# Mutating a nanobody against a lipoyl-binding domain

The target is a bacterial lipoyl-binding domain-containing protein.

Target sequence: MPDLKLAFTAEELGAEKGLLVKWEKELGDWVRKHEVIAICQTNGRKISLKAPVQGVLQKILVEANAYFDAGTVLGILRTVMGGT

Starting nanobody (numbered sequentially, like the target): QVQLQESGGGLVQAGGSLTLSCAVSGLTGGGYSDGWFRQAPGKEREFVAAIKIRTGRTYYTDSVKGRFTISRDNAKNTVFLQMNSLKPEDTAVYYCAASTIRRDPATGLRETILYWGQGTQVTVSS

Structure prediction before any mutation:
Amino acid sequence: MPDLKLAFTAEELGAEKGLLVKWEKELGDWVRKHEVIAICQTNGRKISLKAPVQGVLQKILVEANAYFDAGTVLGILRTVMGGT
Amino acid sequence: QVQLQESGGGLVQAGGSLTLSCAVSGLTGGGYSDGWFRQAPGKEREFVAAIKIRTGRTYYTDSVKGRFTISRDNAKNTVFLQMNSLKPEDTAVYYCAASTIRRDPATGLRETILYWGQGTQVTVSS
């Protein structure tokens, strides 16, 4: 099952940098497709990191209250898509 | 060797009840959470319910809230799914899952390891 990198593109972020305000999910938590995983902020605007597919939050790479650049991998989602 | 063994599936009429169980063996050092997932023919596997082992906190997908209850016998490392008020749309293969958190000693980073059972069929007839 593939691991997905959780990141904002510069286009999604609308800026070069963001602030990771808090994680809404803990390491090991199950997440559903489109569920909010973390709350971020850029240029005073709130933006949510959402799961692109269902899975398990496998790694957290950027802590709460840390700045990050666009494209930085914030965490890893282990996908749990069904089938062979 | 980690093994997850589901049981309790079967054929049941709409409105009926079933209890699924999943015995987890071989997971040394303890687990982080257990969960239930399901996959109907031609559909993706979907989350149903999870329980955090340490706190007992439970999570459910919206379509099963109020009808399904996840629970755990910590002494036996066994997780259960009580399914009440079953509907034909609950028909699926139900998979048990277990997770653990480990720290990679080389990097210090924590990671989640996920294990799956083989599945048990639940069929709800109208």
């Amino acid at each position: 099952m593939p691991d997905l990198k959780l990141a904002f593109t510069a286009e999604e972020l609308g800026a070069e940098k963001g602030l990771l305000v808090k994680w809404e999910k803990e390491l090991g938590d199950w997440v559903r497709k489109h569920e909010v995983i973390a709350i971020c902020q850029t240029n005073g605007r709130k933006i949510s990191l959402k799961a692109p597919v269902q899975g398990v939050l496998q790694k957290i790479l950027v802590e709460a209250n840390a700045y990050f650049d666009a494209g930085t991998v914030l965490g890893i989602l282990r996908t749990v898509m069904g089938g062979t | 060797q980690v093994q997850l063994q589901e049981s309790g599936g079967g054929l049941v009429q709409a409105g009926g009840s079933l209890t699924l169980s999943c015995a987890v063996s071989g997971l040394t050092g303890g687990g982080y959470s257990d969960g239930w997932f399901r996959q109907a023919p031609g559909k993706e596997r979907e989350f149903v319910a999870a329980i955090k082992i340490r706190t007992g906190r439970t999570y459910y997908t919206d379509s099963v809230k109020g009808r399904f209850t996840i629970s755990r016998d910590n002494a036996k490392n066994t997780v259960f799914l009580q399914m009440n008020s079953l509907k034909p749309e609950d028909t699926a293969v139900y998979y048990c899952a277990a997770s653990t958190i480990r720290r990679d000693p080389a990097t210090g980073l924590r990671e989640t390891i996920l294990y799956w059972g083989q599945g048990t069929q639940v069929t709800v007839s109208s």

Every structure and effect described here comes from computational prediction and scoring of the interface, not from measurement.

## Round 1: Y32->F and E111->Y

Y32->F in CDR1 with E111->Y in CDR3 ranks level with the starting design, which remains the incumbent. Without its hydroxyl, position 32 loses hydrogen bonds to target E26, D29 and the L27 backbone, but still touches G28. Y111 rests against target K59 without the former salt bridge. New contacts from binder A97 and L109 may compensate.

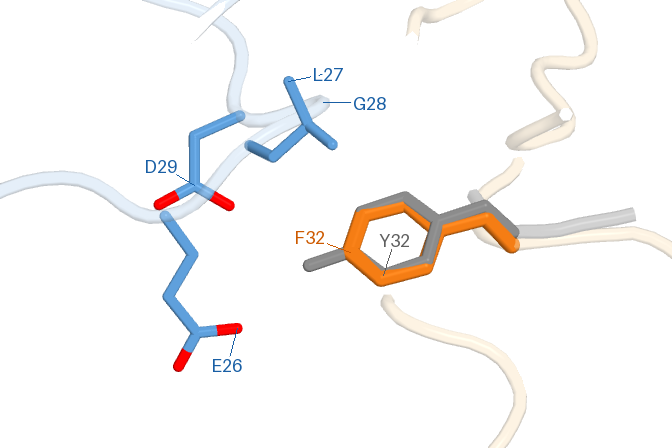
Y32->F near target E26, L27, G28 and D29, with the old side chain gray, the new one orange and target residues blue. Here and below, any dashes link polar atoms that lie close in one sampled model; a bond that most other predictions lack is treated as absent in the text.

## Round 2: S33->T and I101->M

Pairing S33->T in CDR1 with I101->M in CDR3 ranks worse. In the incumbent, S33 grazes target G28 and I101 leans on target L27. The variant cannot be placed reliably, so neither mutation can be singled out.

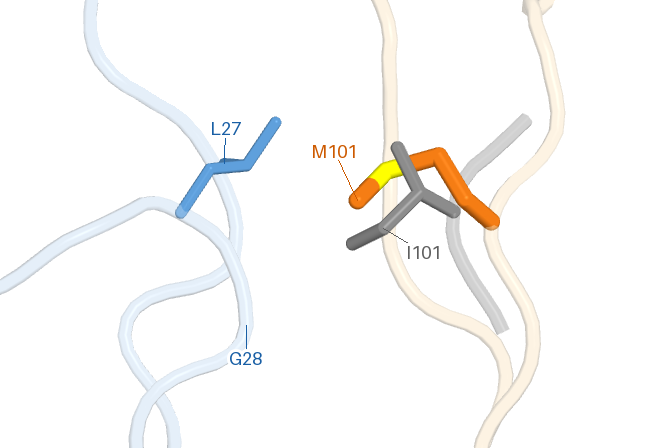
I101->M beside target L27 and G28.

## Round 3: K52->I

K52->I in CDR2 is predicted to destabilize the complex. The lysine forms salt bridges with target E26 and D29, and the variant has no dependable binding mode. Isoleucine probably leaves those carboxylates without a partner.

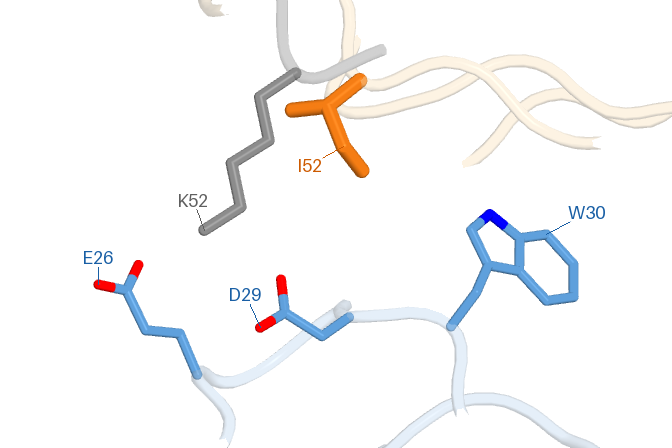
K52->I near target E26, D29 and W30.

## Round 4: I101->G and R110->Q

The CDR3 mutations I101->G and R110->Q leave the ranking essentially unchanged and are not kept. Both original residues touch target L27; glutamine still does, while glycine drops away. Binder Y32 trades its hydrogen bonds to target E26 and D29 for contact with L27. Binder S33 bonds to the target's G28 backbone and binder R54 pairs with E26, perhaps balancing the losses.

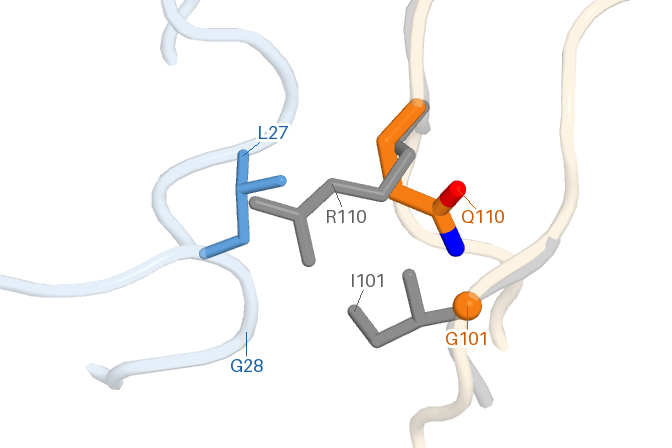
I101->G and R110->Q beside target L27 and G28.

## Round 5: K52->N and E111->S

K52->N in CDR2 plus E111->S in CDR3 is inferior by the score, and its placement is uncertain. Neutral side chains cannot make the salt bridges from K52 to target E26 and D29, or from E111 to target K59. Round 3 suggests that losing the lysine could be enough.

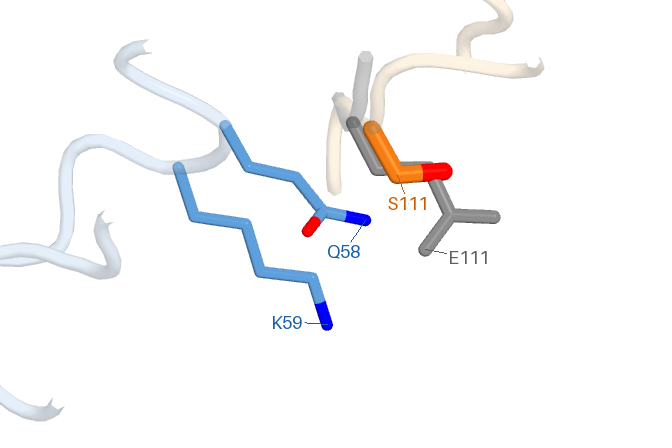
E111->S beside target Q58 and K59.

## Round 6: T112->P

T112->P in CDR3 makes no appreciable difference, and the incumbent stays. Proline gives up threonine's hydrogen bonds to the target backbone at G28 and L57. It keeps contact with G28, V56 and Q58, retains a backbone hydrogen bond to Q58 and reaches L27. The threonine hydroxyl appears dispensable.

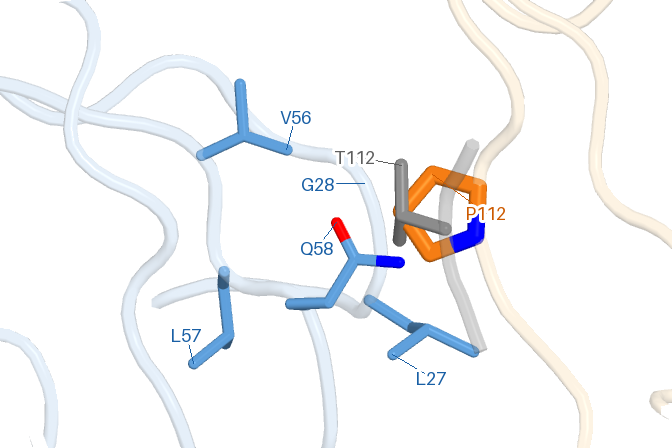
T112->P among target L27, G28, V56, L57 and Q58.

## Round 7: T58->A and E111->T

T58->A in CDR2 with E111->T in CDR3 ranks better and becomes the incumbent. Binder position 58 has no consistent target contact before or after. T111 exchanges the salt bridge for close contact with target Q58 and K59, and binder L109 settles against target K59 and L61. A closer CDR3 fit is plausible, though neither mutation is isolated and L109 gains the same contacts in round 1 without a net benefit.

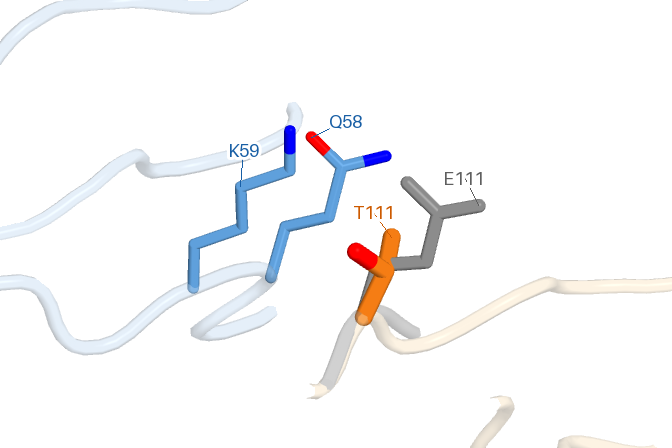
E111->T beside target Q58 and K59.

## Round 8: L109->Y

L109->Y in CDR3 is a predicted loss. Leucine lies against target K59 and L61, whereas the tyrosine variant finds no convincing arrangement. A larger, rigid ring may fit that surface poorly.

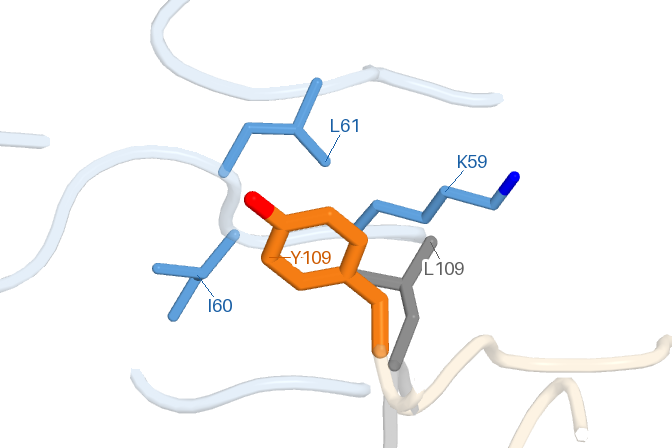
L109->Y near target K59, I60 and L61.

## Round 9: R110->S

With R110->S in CDR3, predicted affinity decreases. Arginine rests on target L27, but serine only brushes L27, Q58 and K59. Binder L109 also loses target K59, and binder T111 loses target Q58. Since glutamine is tolerated in round 4's pair, length may matter more than charge.

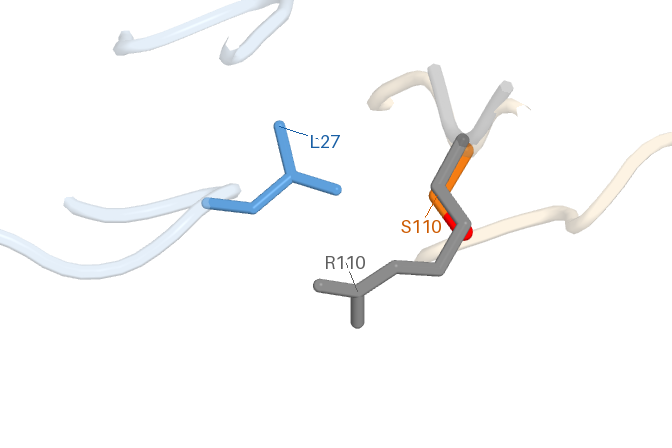
R110->S beside target L27.

## Round 10: I101->Y

I101->Y in CDR3 ranks far worse. Isoleucine makes a hydrophobic contact with target L27, and the tyrosine variant cannot be positioned with confidence. Given that glycine is tolerated in round 4, excess bulk is a likelier cause than the lost contact.

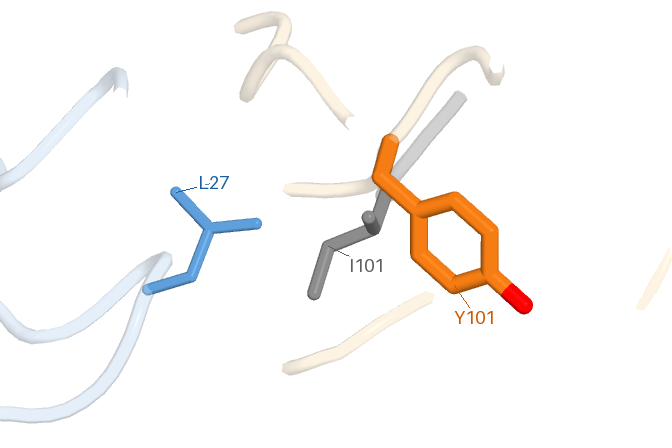
I101->Y beside target L27.

## Round 11: K52->E and L114->F

Together, K52->E in CDR2 and L114->F in CDR3 bring a large predicted loss and no reliable model of the complex. Glutamate would put negative charge beside target E26 and D29, where repulsion is likely. Phenylalanine adds bulk where leucine meets target V56, but its share of the loss is unknown.

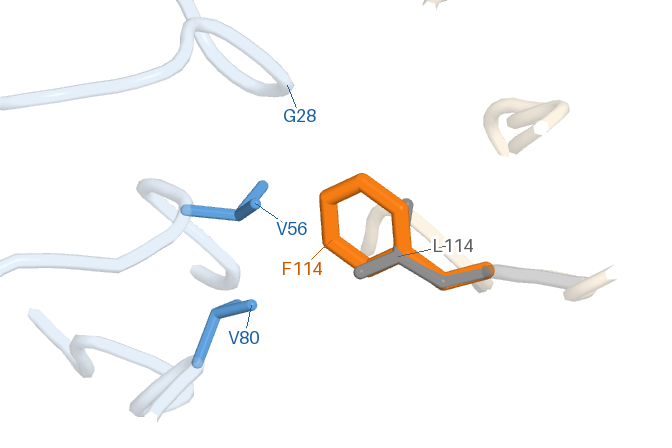
L114->F laid onto the earlier design's pose, near target G28, V56 and V80.

## Round 12: K52->Y and T112->Q

K52->Y in CDR2 with T112->Q in CDR3 is far inferior by the score. The binding mode is unresolved, leaving only inference. Tyrosine cannot form salt bridges with target E26 and D29, and glutamine may be too long for threonine's place against target G28, V56 and Q58.

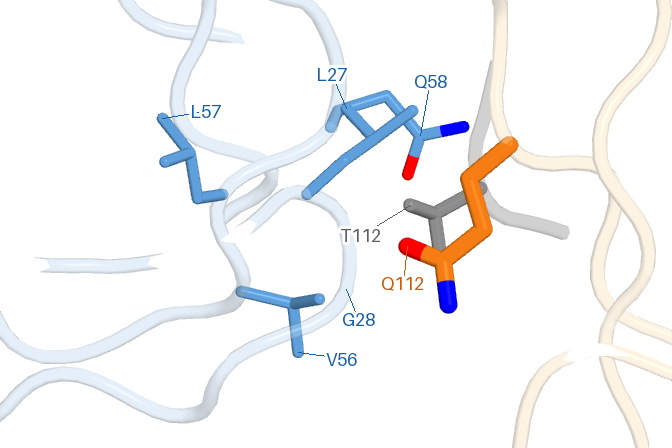
T112->Q among target L27, G28, V56, L57 and Q58.

## Round 13: T112->A

T112->A in CDR3 is predicted to stabilize the complex and joins the incumbent. Alanine sheds threonine's side-chain hydrogen bonds and its contacts with target G28 and V56. It still touches target Q58 and keeps their backbone-to-backbone hydrogen bond, while binder T111 gains a hydrogen bond to target K59. A small side chain may let the loop sit more comfortably along this strand.

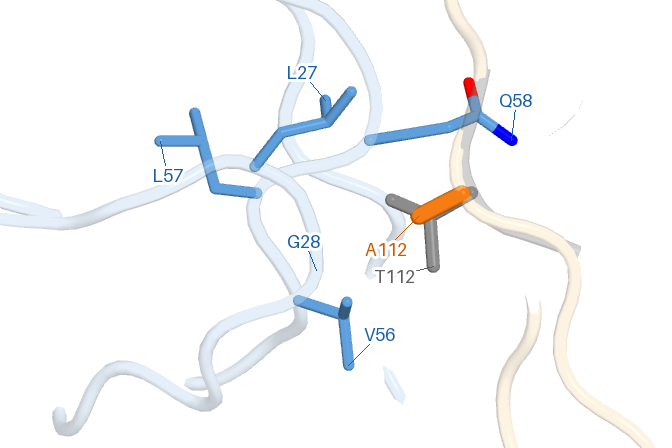
T112->A among target L27, G28, V56, L57 and Q58.

## Round 14: Y32->V and L114->G

Y32->V in CDR1 and L114->G in CDR3 give a predicted gain, and both carry forward. Valine keeps target G28 but loses tyrosine's hydrogen bonds to E26 and the L27 backbone. Glycine leaves target V56 and only skims W30, and binder T111 loses its hydrogen bond to target K59.

In return, the backbones of binder S33, F47 and Y60 form hydrogen bonds with target W30, Q54 and R32, respectively. Trimming bulk may let the proteins approach more closely, although the two mutations' contributions cannot be separated.

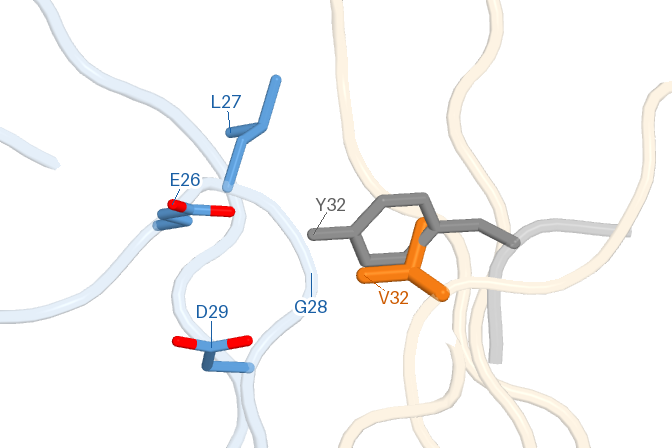
Y32->V near target E26, L27, G28 and D29.

## Round 15: Y59->W and A112->I

Combining Y59->W in CDR2 with A112->I in CDR3 ranks much worse. Position 59 moves from target R32 to W30, touching it and hydrogen-bonding to its backbone. Isoleucine adds target G28 to alanine's contacts with L27 and Q58. However, binder R45, I101 and T111 lose target V80, L27 and Q58, respectively. Either larger side chain could be wedging the interface apart.

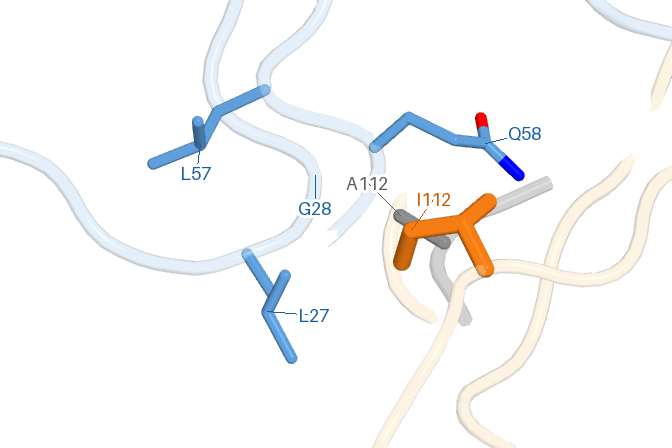
A112->I among target L27, G28, L57 and Q58.

## Round 16: R54->E and Y59->L

The CDR2 pair R54->E and Y59->L scores on a par with the incumbent and is not adopted. Position 54 loses its salt bridge to target E26. Leucine keeps tyrosine's contact with target R32 and adds E35, while binder F47 reaches target V31. These contacts may offset the loss, or the salt bridge may contribute little.

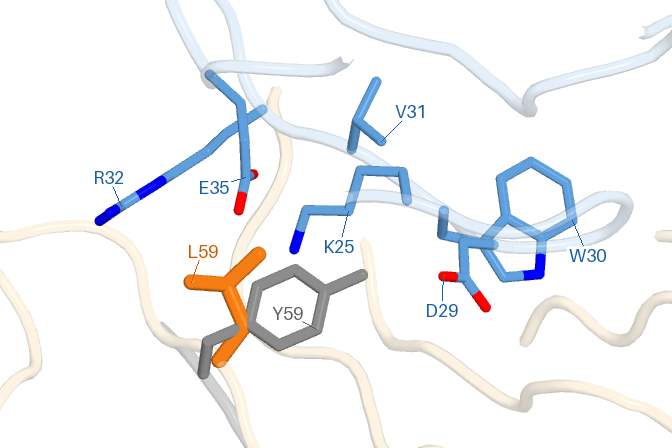
Y59->L near target K25, D29, W30, V31, R32 and E35.

## The resulting design

The overall best is the round 14 design, carrying Y32->V, T58->A, E111->T, T112->A and L114->G. It ranks far better than the start, and its interface is predicted with confidence.

Final sequence: QVQLQESGGGLVQAGGSLTLSCAVSGLTGGGVSDGWFRQAPGKEREFVAAIKIRTGRAYYTDSVKGRFTISRDNAKNTVFLQMNSLKPEDTAVYYCAASTIRRDPATGLRTAIGYWGQGTQVTVSS

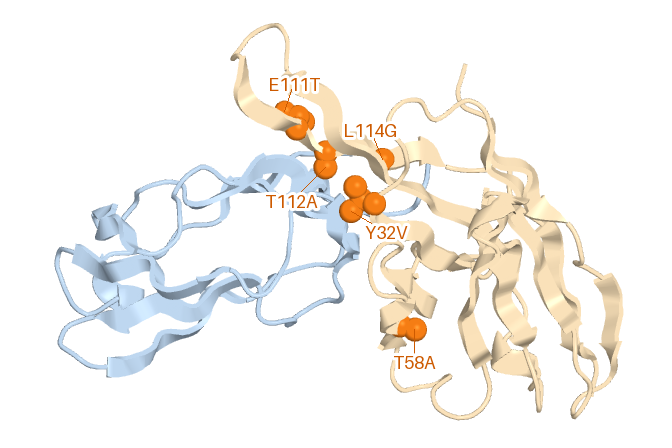
The final complex, with the target pale blue, the binder pale orange and side chains that differ from the start as orange spheres.

## What this target wants from a binder

The predictions favor a positive charge facing target E26 and D29, supplied by binder K52. Every variant replacing it ranks worse, though only isoleucine is tried alone. The salt bridges from binder positions 54 and 111 look more expendable.

Target L27 is covered by binder I101 and R110, and position 110 seems to need a reasonably long side chain. Target W30 sits against binder F37, A97, S99 and W116, while framework R45 and F47 hydrogen-bond through their backbones to target Q54. Of these W30 and Q54 partners, none is tested by mutation.

Along target Q58 and K59, the models favor compact residues: alanine at binder 112, preserving the backbone hydrogen bond, and threonine at 111, introduced alongside A58. Small residues at binder 32 and 114 are favored as a pair.

The predictions argue against tyrosine at binder 101 or 109, serine at 110 and removal of the charge at 52. Larger side chains at 112 and 114 are also suspect, though that evidence comes only from paired mutations.